Scientist: The surface our nanobody covers is a mostly helical patch on a Dabb family protein from Bacteroidota.

The target sequence is: MSIDLSKDGSSFVHHVFFYLKNPDNASAAEQLIDGLKKLTQVPTIQYYHIGLPAPTDRDVILGDYSISWLCLFKNLEEEEIYQSHPIHLKFIEECAHLWEKVEVFDSI

The starting binder is: EVQLVESGGGLVQPGRSLTLSCAASGFSVSSYVMGWYRQAPGKQRELVAAIYSKTINYADSVKGRFTISRDNAKNSIYLQMNSLRPEDTALYYCAAYDPSLLGFYWGQGTQVTVSS

Predicted starting complex, target first:
């Protein structure tokens, strides 16, 4: 049995967690959020969320990231278009210096 | 160690063709977004073409004239430049991006000069 979420037109989840070099620097966080706001203009993104760690503290919660970037795409092909899209590449050029690492979870 | 080595630049007349090559080492070109950028004197570096998986993007100014391709067995990307114009004159860079690289890796560049 398979679970197919594509019937509603959005079945690929791309979820990125950014770990800033300077997580307590409000200017660094603001710069990344501004870059992500521009990144939302990539046309294959059907839904997005820009988030901060929620105030939750159960042991299973991974809450030490700085900023969460969640995207929904129709399918893998549209996420791949996002990856090579000029807007995305410009975002990386301008913002990648802000983070020390990212963690990426892709699901269908 | 990640390395990107461009080759194939030169002086050519307008309307002619040239092929650039970029040999990569330290990572697989099939796993990363690969691209060609160019920088003309006094201008900002601009994207020319990018390739990832089966997806290709071109700058509007080169669509229909330039073709990016990838050879996974040679771990290389190429830029076929047809119908060259003087405004294509620039230093051309191979670039690679993966989030684990924390940005872009750049080659040293190869000069393309289009002049009569």
């Amino acid at each position: 049995m398979s679970i197919d979420l594509s019937k509603d037109g959005s079945s690929f989840v791309h979820h990125v967690f950014f770990y800033l070099k300077n997580p307590d620097n409000a200017s660094a966080a603001e710069q990344l959020i501004d870059g992500l706001k521009k990144l939302t203009q990539v046309p294959t993104i059907q839904y997005y969320h820009i988030g901060l760690p929620a105030p939750t503290d159960r042991d299973v919660i991974l809450g030490d990231y700085s900023i969460s970037w969640l995207c929904l795409f129709k399918n893998l092909e549209e996420e791949e278009i996002y990856q090579s899209h000029p807007i995305h590449l410009k975002f990386i050029e301008e913002c990648a210096h802000l983070w020390e690492k990212v963690e990426v979870f892709d699901s269908i | 160690e990640v390395q990107l080595v461009e080759s194939g630049g030169g002086l050519v007349q307008p309307g002619r063709s040239l092929t650039l090559s970029c040999a990569a080492s330290g990572f697989s070109v099939s796993s990363y977004v690969m691209g060609w950028y160019r920088q003309a004197p006094g201008k900002q570096r601009e994207l020319v073409a990018a390739i990832y998986s089966k997806t290709i993007n071109y700058a509007d100014s080169v669509k229909g004239r330039f073709t990016i391709s990838r050879d996974n067995a040679k771990n290389s990307i190429y830029l076929q430049m047809n119908s060259l114009r003087p405004e294509d004159t620039a230093l051309y860079y191979c670039a690679a991006y993966d989030p684990s690289l924390l940005g872009f890796y750049w080659g040293q560049g190869t000069q393309v000069t289009v002049s009569s």

How do they meet?

Colleague: The binder's CDR2 lies against the target from Glu80 to Pro86, CDR1 meets target Gln83 and Ser84, and CDR3 covers target Leu89, Ile92 and Glu93. Structures and binding outcomes alike are computed here, not measured. Numbering runs sequentially along each chain, without an antibody scheme.

Scientist: Binder Asn57 hydrogen-bonds to target Ser84 and rests on Pro86. In which direction does Asn57 to Tyr push binding?

Colleague: Nowhere; predicted binding stays put. Tyrosine keeps the Pro86 contact without the hydrogen bonds, so they seem dispensable. Only improvements enter the parent sequence, the best so far, against which each trial is compared.

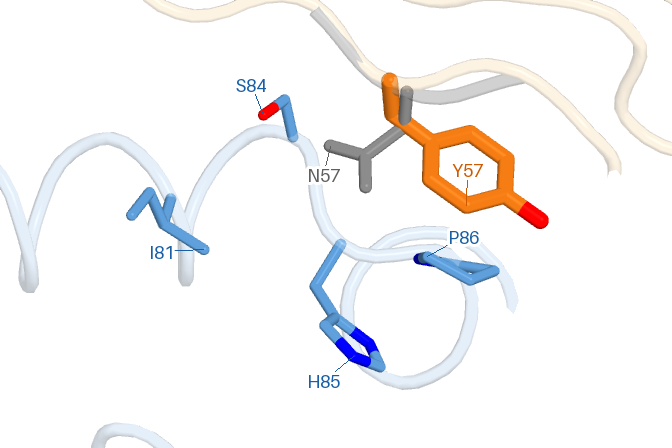
Asn57 to Tyr, with the old side chain gray, the new one orange, and target Ile81, Ser84, His85 and Pro86 blue. Here and below, any dashes link polar atoms that lie close in one sampled model; the discussion ignores those that don't recur across predictions.

Scientist: Binder Thr55 touches target Glu80 and Ile81. Can I order Thr55 to Val without worrying about losing binding?

Colleague: Yes, predicted binding holds steady. Similarly shaped valine touches both residues, suggesting the hydroxyl adds little.

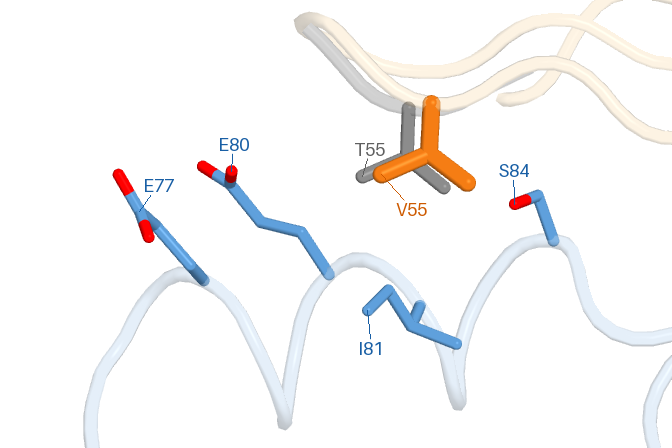
Thr55 to Val beside target Glu77, Glu80, Ile81 and Ser84.

Scientist: Binder Ser53 hydrogen-bonds to target Glu80. Briefly: Ser53 to His and binding?

Colleague: A predicted improvement, so His53 joins the parent sequence. Histidine lies against Glu80 without that bond, while binder Leu101 gains a backbone hydrogen bond to target Trp99 and contact with Val102. The ring may seat the whole binder better.

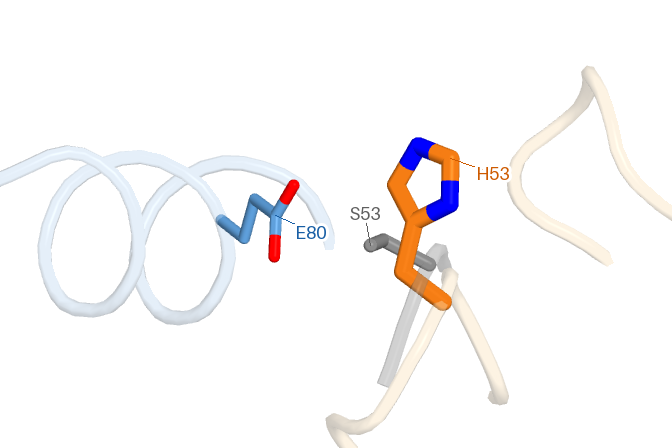
Ser53 to His beside target Glu80.

Scientist: Binder Asn57 still bonds to target Ser84. Which way does Asn57 to Asp push binding?

Colleague: Downward, in the prediction. Aspartate touches target Pro86 but loses the bonds, and binder Leu101 loses its new interactions. Since tyrosine drops the Ser84 bonds harmlessly, the likelier problem is negative charge near an acidic helix.

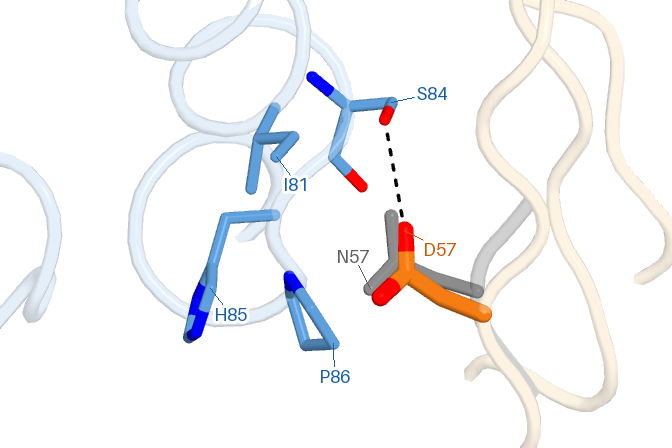
Asn57 to Asp beside target Ser84 and Pro86.

Scientist: Binder Thr55 now touches just target Ile81. Can I safely order Thr55 to Ala?

Colleague: Yes, binding is expected to hold. Alanine reaches target Glu80 and Ile81, so a methyl group apparently suffices.

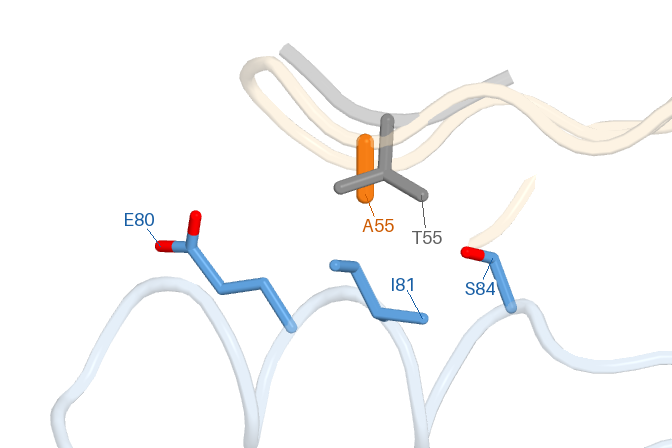
Thr55 to Ala beside target Glu80, Ile81 and Ser84.

Scientist: What about binder Asn57 to His, at that contact with target Ser84 and Pro86?

Colleague: No predicted effect. Histidine keeps a hydrogen bond to Ser84 and lies along Ser84, His85 and Pro86, plausibly an even exchange.

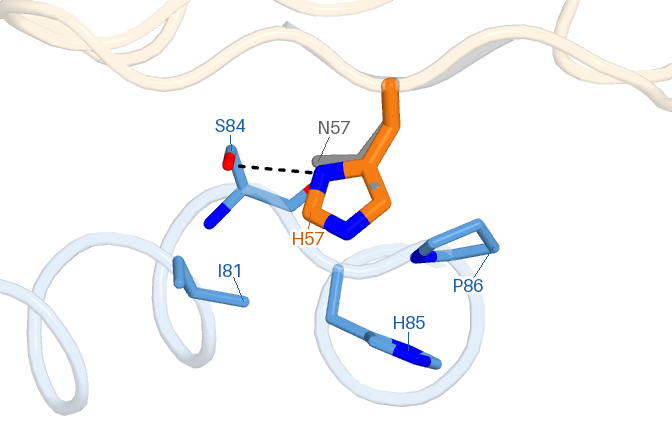
Asn57 to His beside target Ser84, His85 and Pro86.

Scientist: Binder Ser100, in CDR3, only grazes target Val102. Where does Ser100 to Asp push binding?

Colleague: Nowhere, as modelled. Aspartate finds no lasting partner, and binder Leu102 engages target Trp99 and Val102 as Leu101 loosens, perhaps compensating.

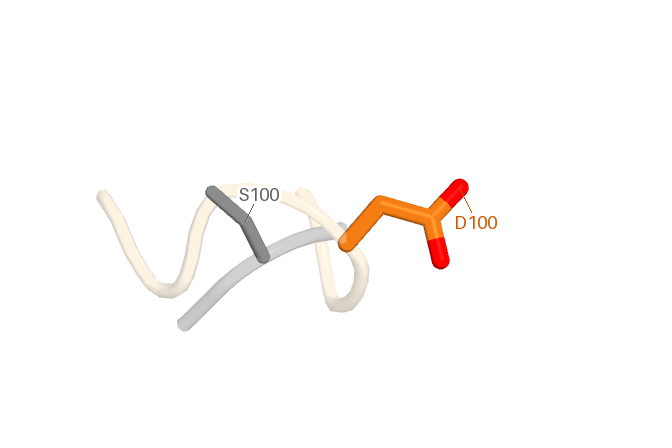
Ser100 to Asp, with no target residue near enough to draw.

Scientist: Binder Tyr52 lies against target Glu80 and Gln83. Can I order Tyr52 to Gln without losing binding?

Colleague: No, predicted binding drops sharply. The binder cannot be placed reliably, so new contacts are unknown. Flexible glutamine probably cannot replace a broad ring resting on the helix.

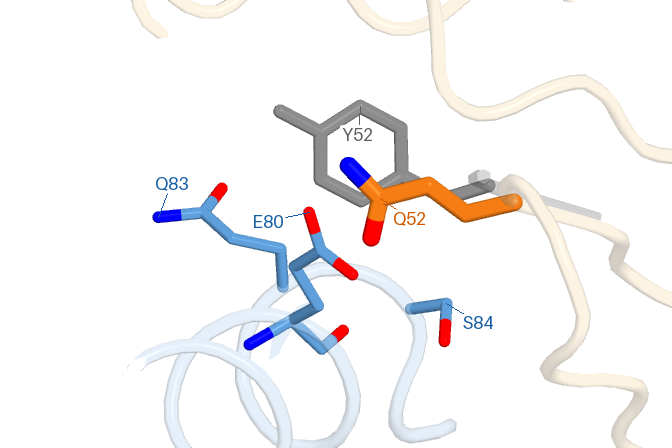
Tyr52 to Gln beside target Glu80, Gln83 and Ser84.

Scientist: Binder His53 rests on target Glu80. Briefly: His53 to Asn?

Colleague: It impairs predicted binding, although asparagine touches Glu80 and hydrogen-bonds to it. Serine also makes that bond and trails histidine, which suggests the ring matters more.

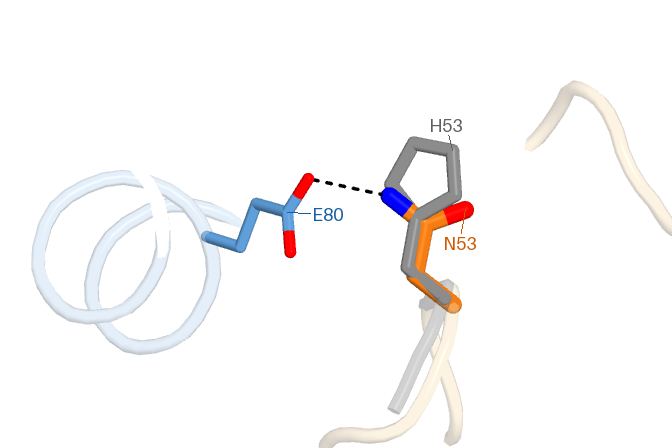
His53 to Asn beside target Glu80.

Scientist: Binder Phe104, in CDR3, covers target Leu89, Ile92 and Glu93. In which direction does Phe104 to Tyr push binding?

Colleague: Far downward in the prediction, leaving no dependable arrangement of the complex. The added hydroxyl may crowd the helix or be buried without a partner.

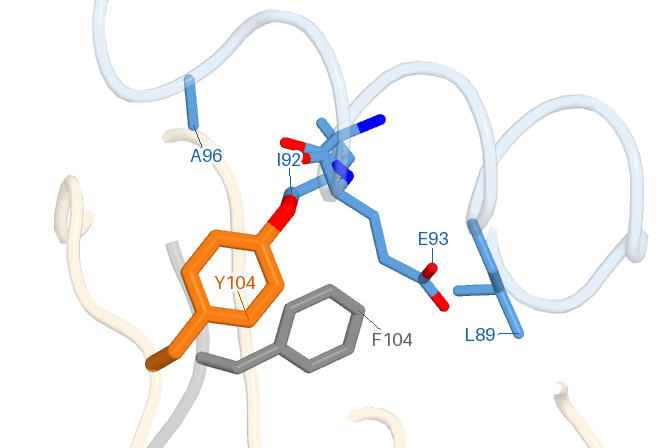
Phe104 to Tyr beside target Leu89, Ile92, Glu93 and Ala96.

Scientist: Binder Val33, in CDR1, sits against target Gln83, Ser84 and Leu89. Is Val33 to Tyr safe to order?

Colleague: No, expected binding falls steeply, and the binder's placement becomes uncertain. A space that suits valine is probably too tight for tyrosine.

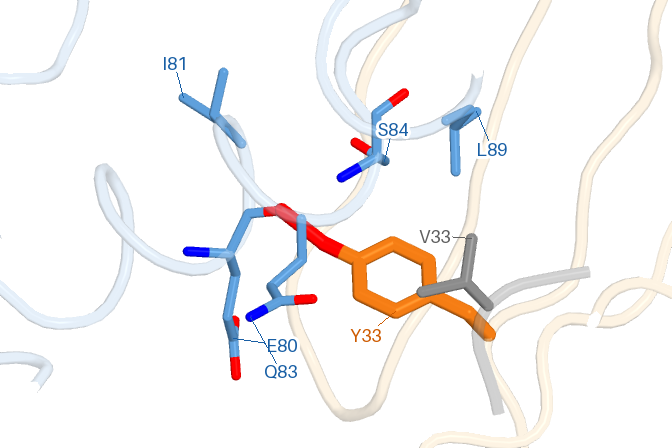
Val33 to Tyr beside target Gln83, Ser84 and Leu89.

Scientist: Back to binder Phe104, over target Leu89, Ile92 and Glu93. Phe104 to Gln and binding?

Colleague: Essentially no computed effect. Glutamine keeps only Glu93, to which binder Tyr97 gains a hydrogen bond. That may offset the lost packing, and glutamine can presumably bend where tyrosine cannot.

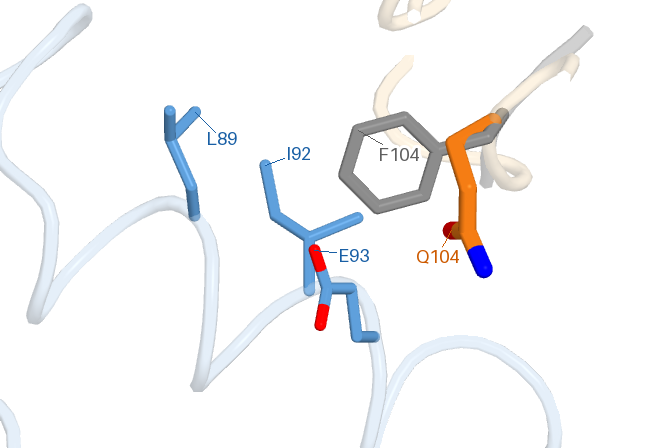
Phe104 to Gln beside target Leu89, Ile92 and Glu93.

Scientist: Binder Val33 and Tyr52 share target Gln83, while binder Leu102 brushes target Ala96 and Trp99 through Lys101. Which way do Val33 to Tyr, Tyr52 to Lys and Leu102 to Met together push binding?

Colleague: Far downward, as predicted, with no trustworthy contacts to read. Tyr33 is damaging alone and could account for it; the other edits cannot be judged separately.

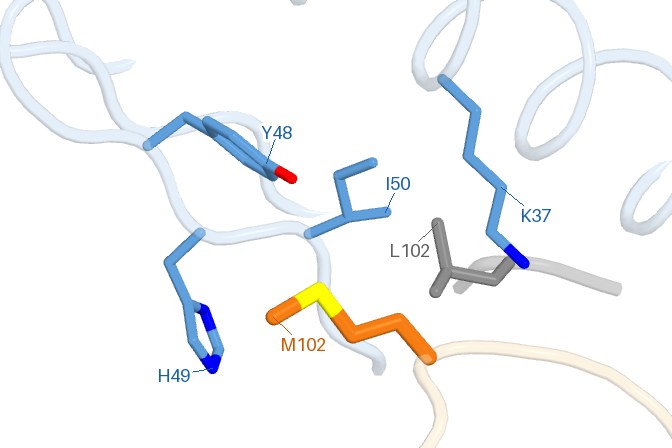
Leu102 to Met, with the old binder laid onto the new pose, beside target Lys37, Tyr48, His49 and Ile50.

Scientist: Binder His53 meets target Glu80, Asn57 bonds to target Ser84, and Gly103 skims target Ile92 and Ala96. Can I order His53 to Arg, Asn57 to Leu and Gly103 to Gln together without worry?

Colleague: No, predicted binding drops. Arginine forms a salt bridge with Glu80, leucine touches Ser84 without bonding, and glutamine has no stable partner. Hydrogen bonds from binder Tyr37 to target Glu93 and binder Leu101 to target Trp99 also vanish. The losses may outweigh the bridge, but no single edit can be blamed.

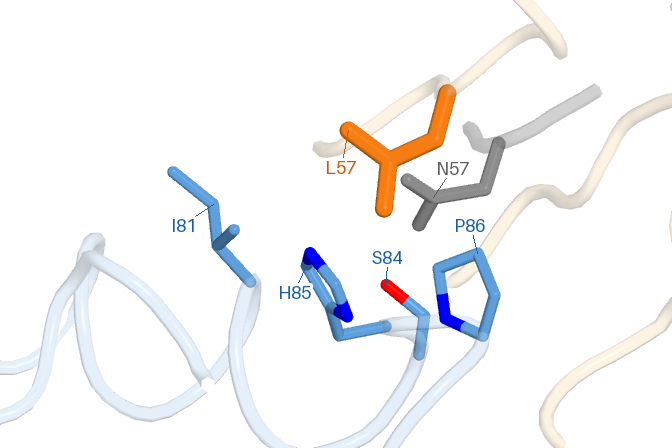
Asn57 to Leu beside target Ile81, Ser84, His85 and Pro86.

Scientist: Binder Tyr52 covers target Glu80 and Gln83, Asn57 meets target Ser84 and Pro86, and Leu101 holds target Trp99 and Val102. Briefly: Tyr52 to Phe, Asn57 to Gly and Leu101 to Gly?

Colleague: Together they severely impair predicted binding, and no convincing complex emerges. Two glycines remove side chains and may loosen the loops, though the missing tyrosine hydroxyl could also matter.

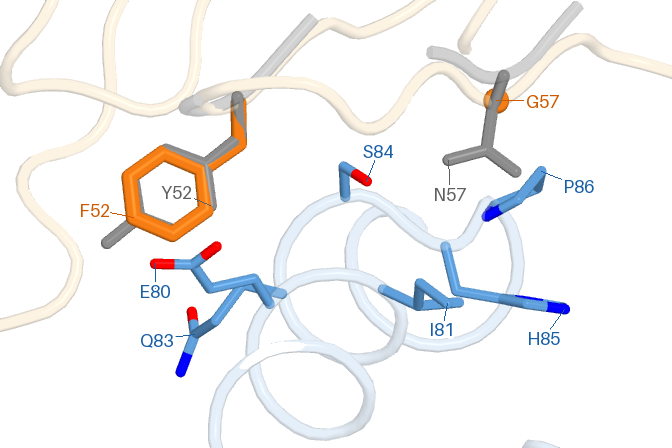
Tyr52 to Phe and Asn57 to Gly beside target Glu80, Gln83, Ser84 and Pro86.

Scientist: Binder Leu101 touches target Trp99 and Val102, with a backbone bond to the tryptophan. Where does Leu101 to Arg push binding?

Colleague: Strongly upward in the prediction, and Arg101 enters the parent sequence. Arginine itself makes no persistent contact. Binder Leu102 settles onto target Ile92 and Trp99, and binder Tyr52 reaches target Ser84, while some contacts elsewhere lapse. Arginine may favor solvent and let its neighbor take the hydrophobic patch, but the contacts don't fully explain so large a gain.

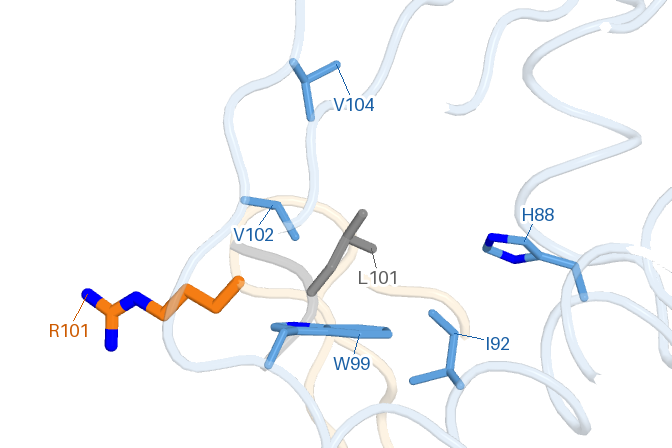
Leu101 to Arg beside target His88, Ile92, Trp99 and Val102.

Scientist: Binder Thr55 touches target Ile81, Asn57 meets target Pro86 and the Ser84 backbone, and Gly103 has no regular partner. Can I safely order Thr55 to Ala, Asn57 to Tyr and Gly103 to Glu together?

Colleague: Yes, binding is expected to improve, and all three join the parent sequence. Alanine touches target Glu80 and Ile81, tyrosine rests on Pro86, and glutamate makes no lasting target contact. Binder framework residue Arg45 gains a salt bridge with target Glu93, which may help. The first two edits are neutral alone in earlier backgrounds, but that doesn't isolate Glu103 as the cause.

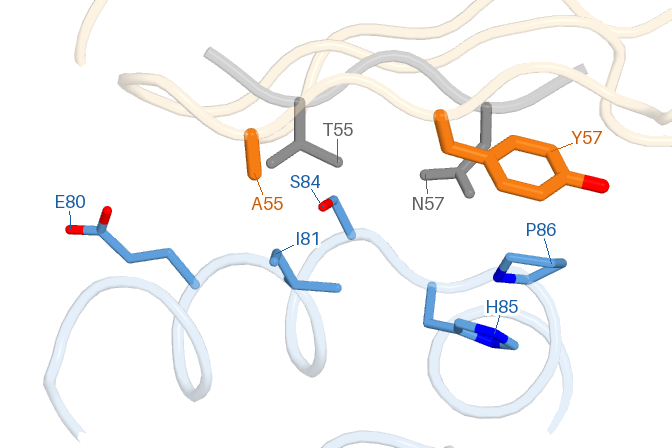
Asn57 to Tyr and Thr55 to Ala beside target Glu80, Ile81 and Pro86.

Scientist: Binder Tyr52 lies on target Glu80 and Gln83, Tyr57 on target Pro86, and Phe104 on target Leu89, Ile92 and Glu93. What do Tyr52 to His, Tyr57 to Asn and Phe104 to Met do?

Colleague: They greatly impair modelled binding. Histidine bonds to the Glu80 backbone and asparagine to target Ser84, while methionine keeps only Ile92. The added hydrogen bonds apparently cannot repay replacing the larger rings, though each edit's share is unknown.

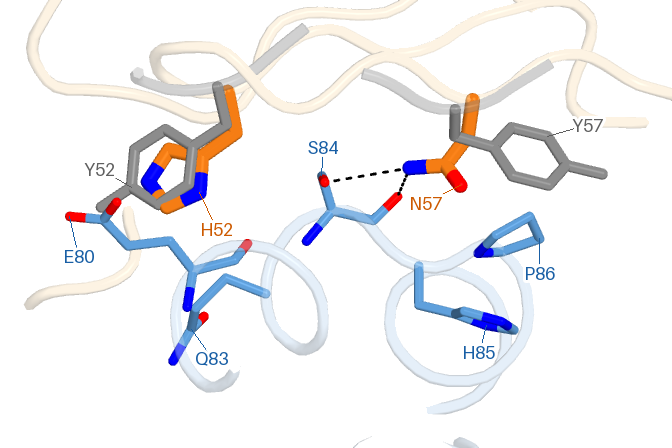
Tyr52 to His and Tyr57 to Asn beside target Glu80, Gln83, Ser84 and Pro86.

Scientist: Binder Tyr97, in CDR3, spans target His88, Leu89 and Ile92. In which direction does Tyr97 to His push binding?

Colleague: Steeply downward, by prediction. Histidine keeps Leu89 and Ile92 but loses His88. A smaller, more polar ring probably covers this largely hydrophobic patch less well.

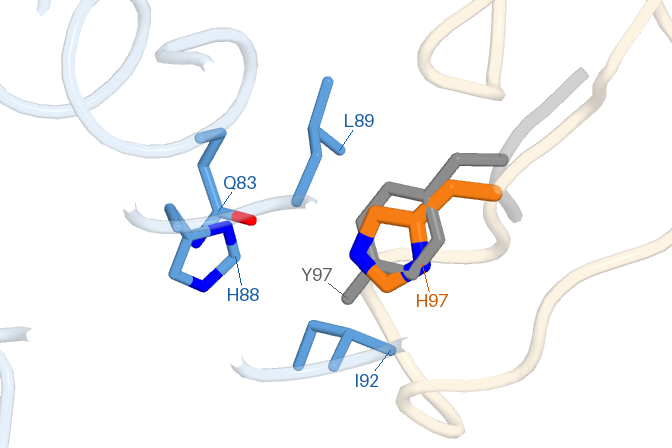
Tyr97 to His beside target Gln83, His88, Leu89 and Ile92.

Scientist: Which design is best overall?

Colleague: The one carrying Ser53 to His, Thr55 to Ala, Asn57 to Tyr, Leu101 to Arg and Gly103 to Glu. Its predicted binding is far better than the start's, with a confidently modelled interface.

Its sequence is: EVQLVESGGGLVQPGRSLTLSCAASGFSVSSYVMGWYRQAPGKQRELVAAIYHKAIYYADSVKGRFTISRDNAKNSIYLQMNSLRPEDTALYYCAAYDPSRLEFYWGQGTQVTVSS

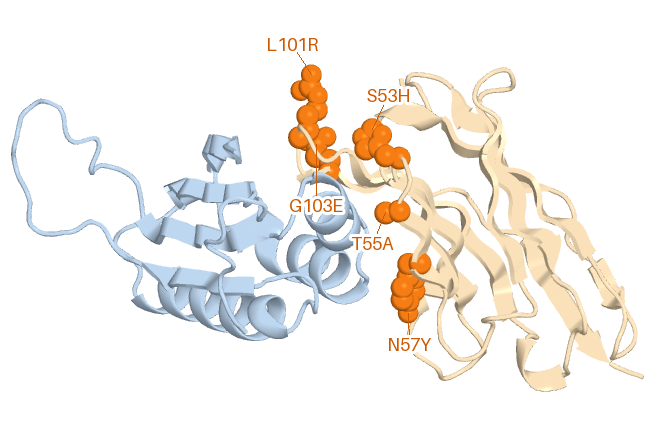
The whole final complex, target pale blue and binder pale orange, with side chains that differ from the start as orange spheres.

Scientist: So what does this target want from a binder?

Colleague: The predictions favor rings against its helices: binder Tyr52 on target Glu80 and Gln83, His53 on target Glu80, and Tyr97 on target His88, Leu89 and Ile92. They also favor compact valine at binder position 33, and arginine at 101 with Leu102 against target Ile92 and Trp99. Position 55 accepts threonine, valine or alanine; 57 accepts asparagine, histidine or tyrosine; and 104 accepts phenylalanine or glutamine. Ala55, Tyr57 and Glu103 are favored as a set.

They argue against tyrosine at 33 or 104, aspartate at 57, glutamine at 52 and histidine at 97, and against giving up a well-seated ring merely to add a hydrogen bond.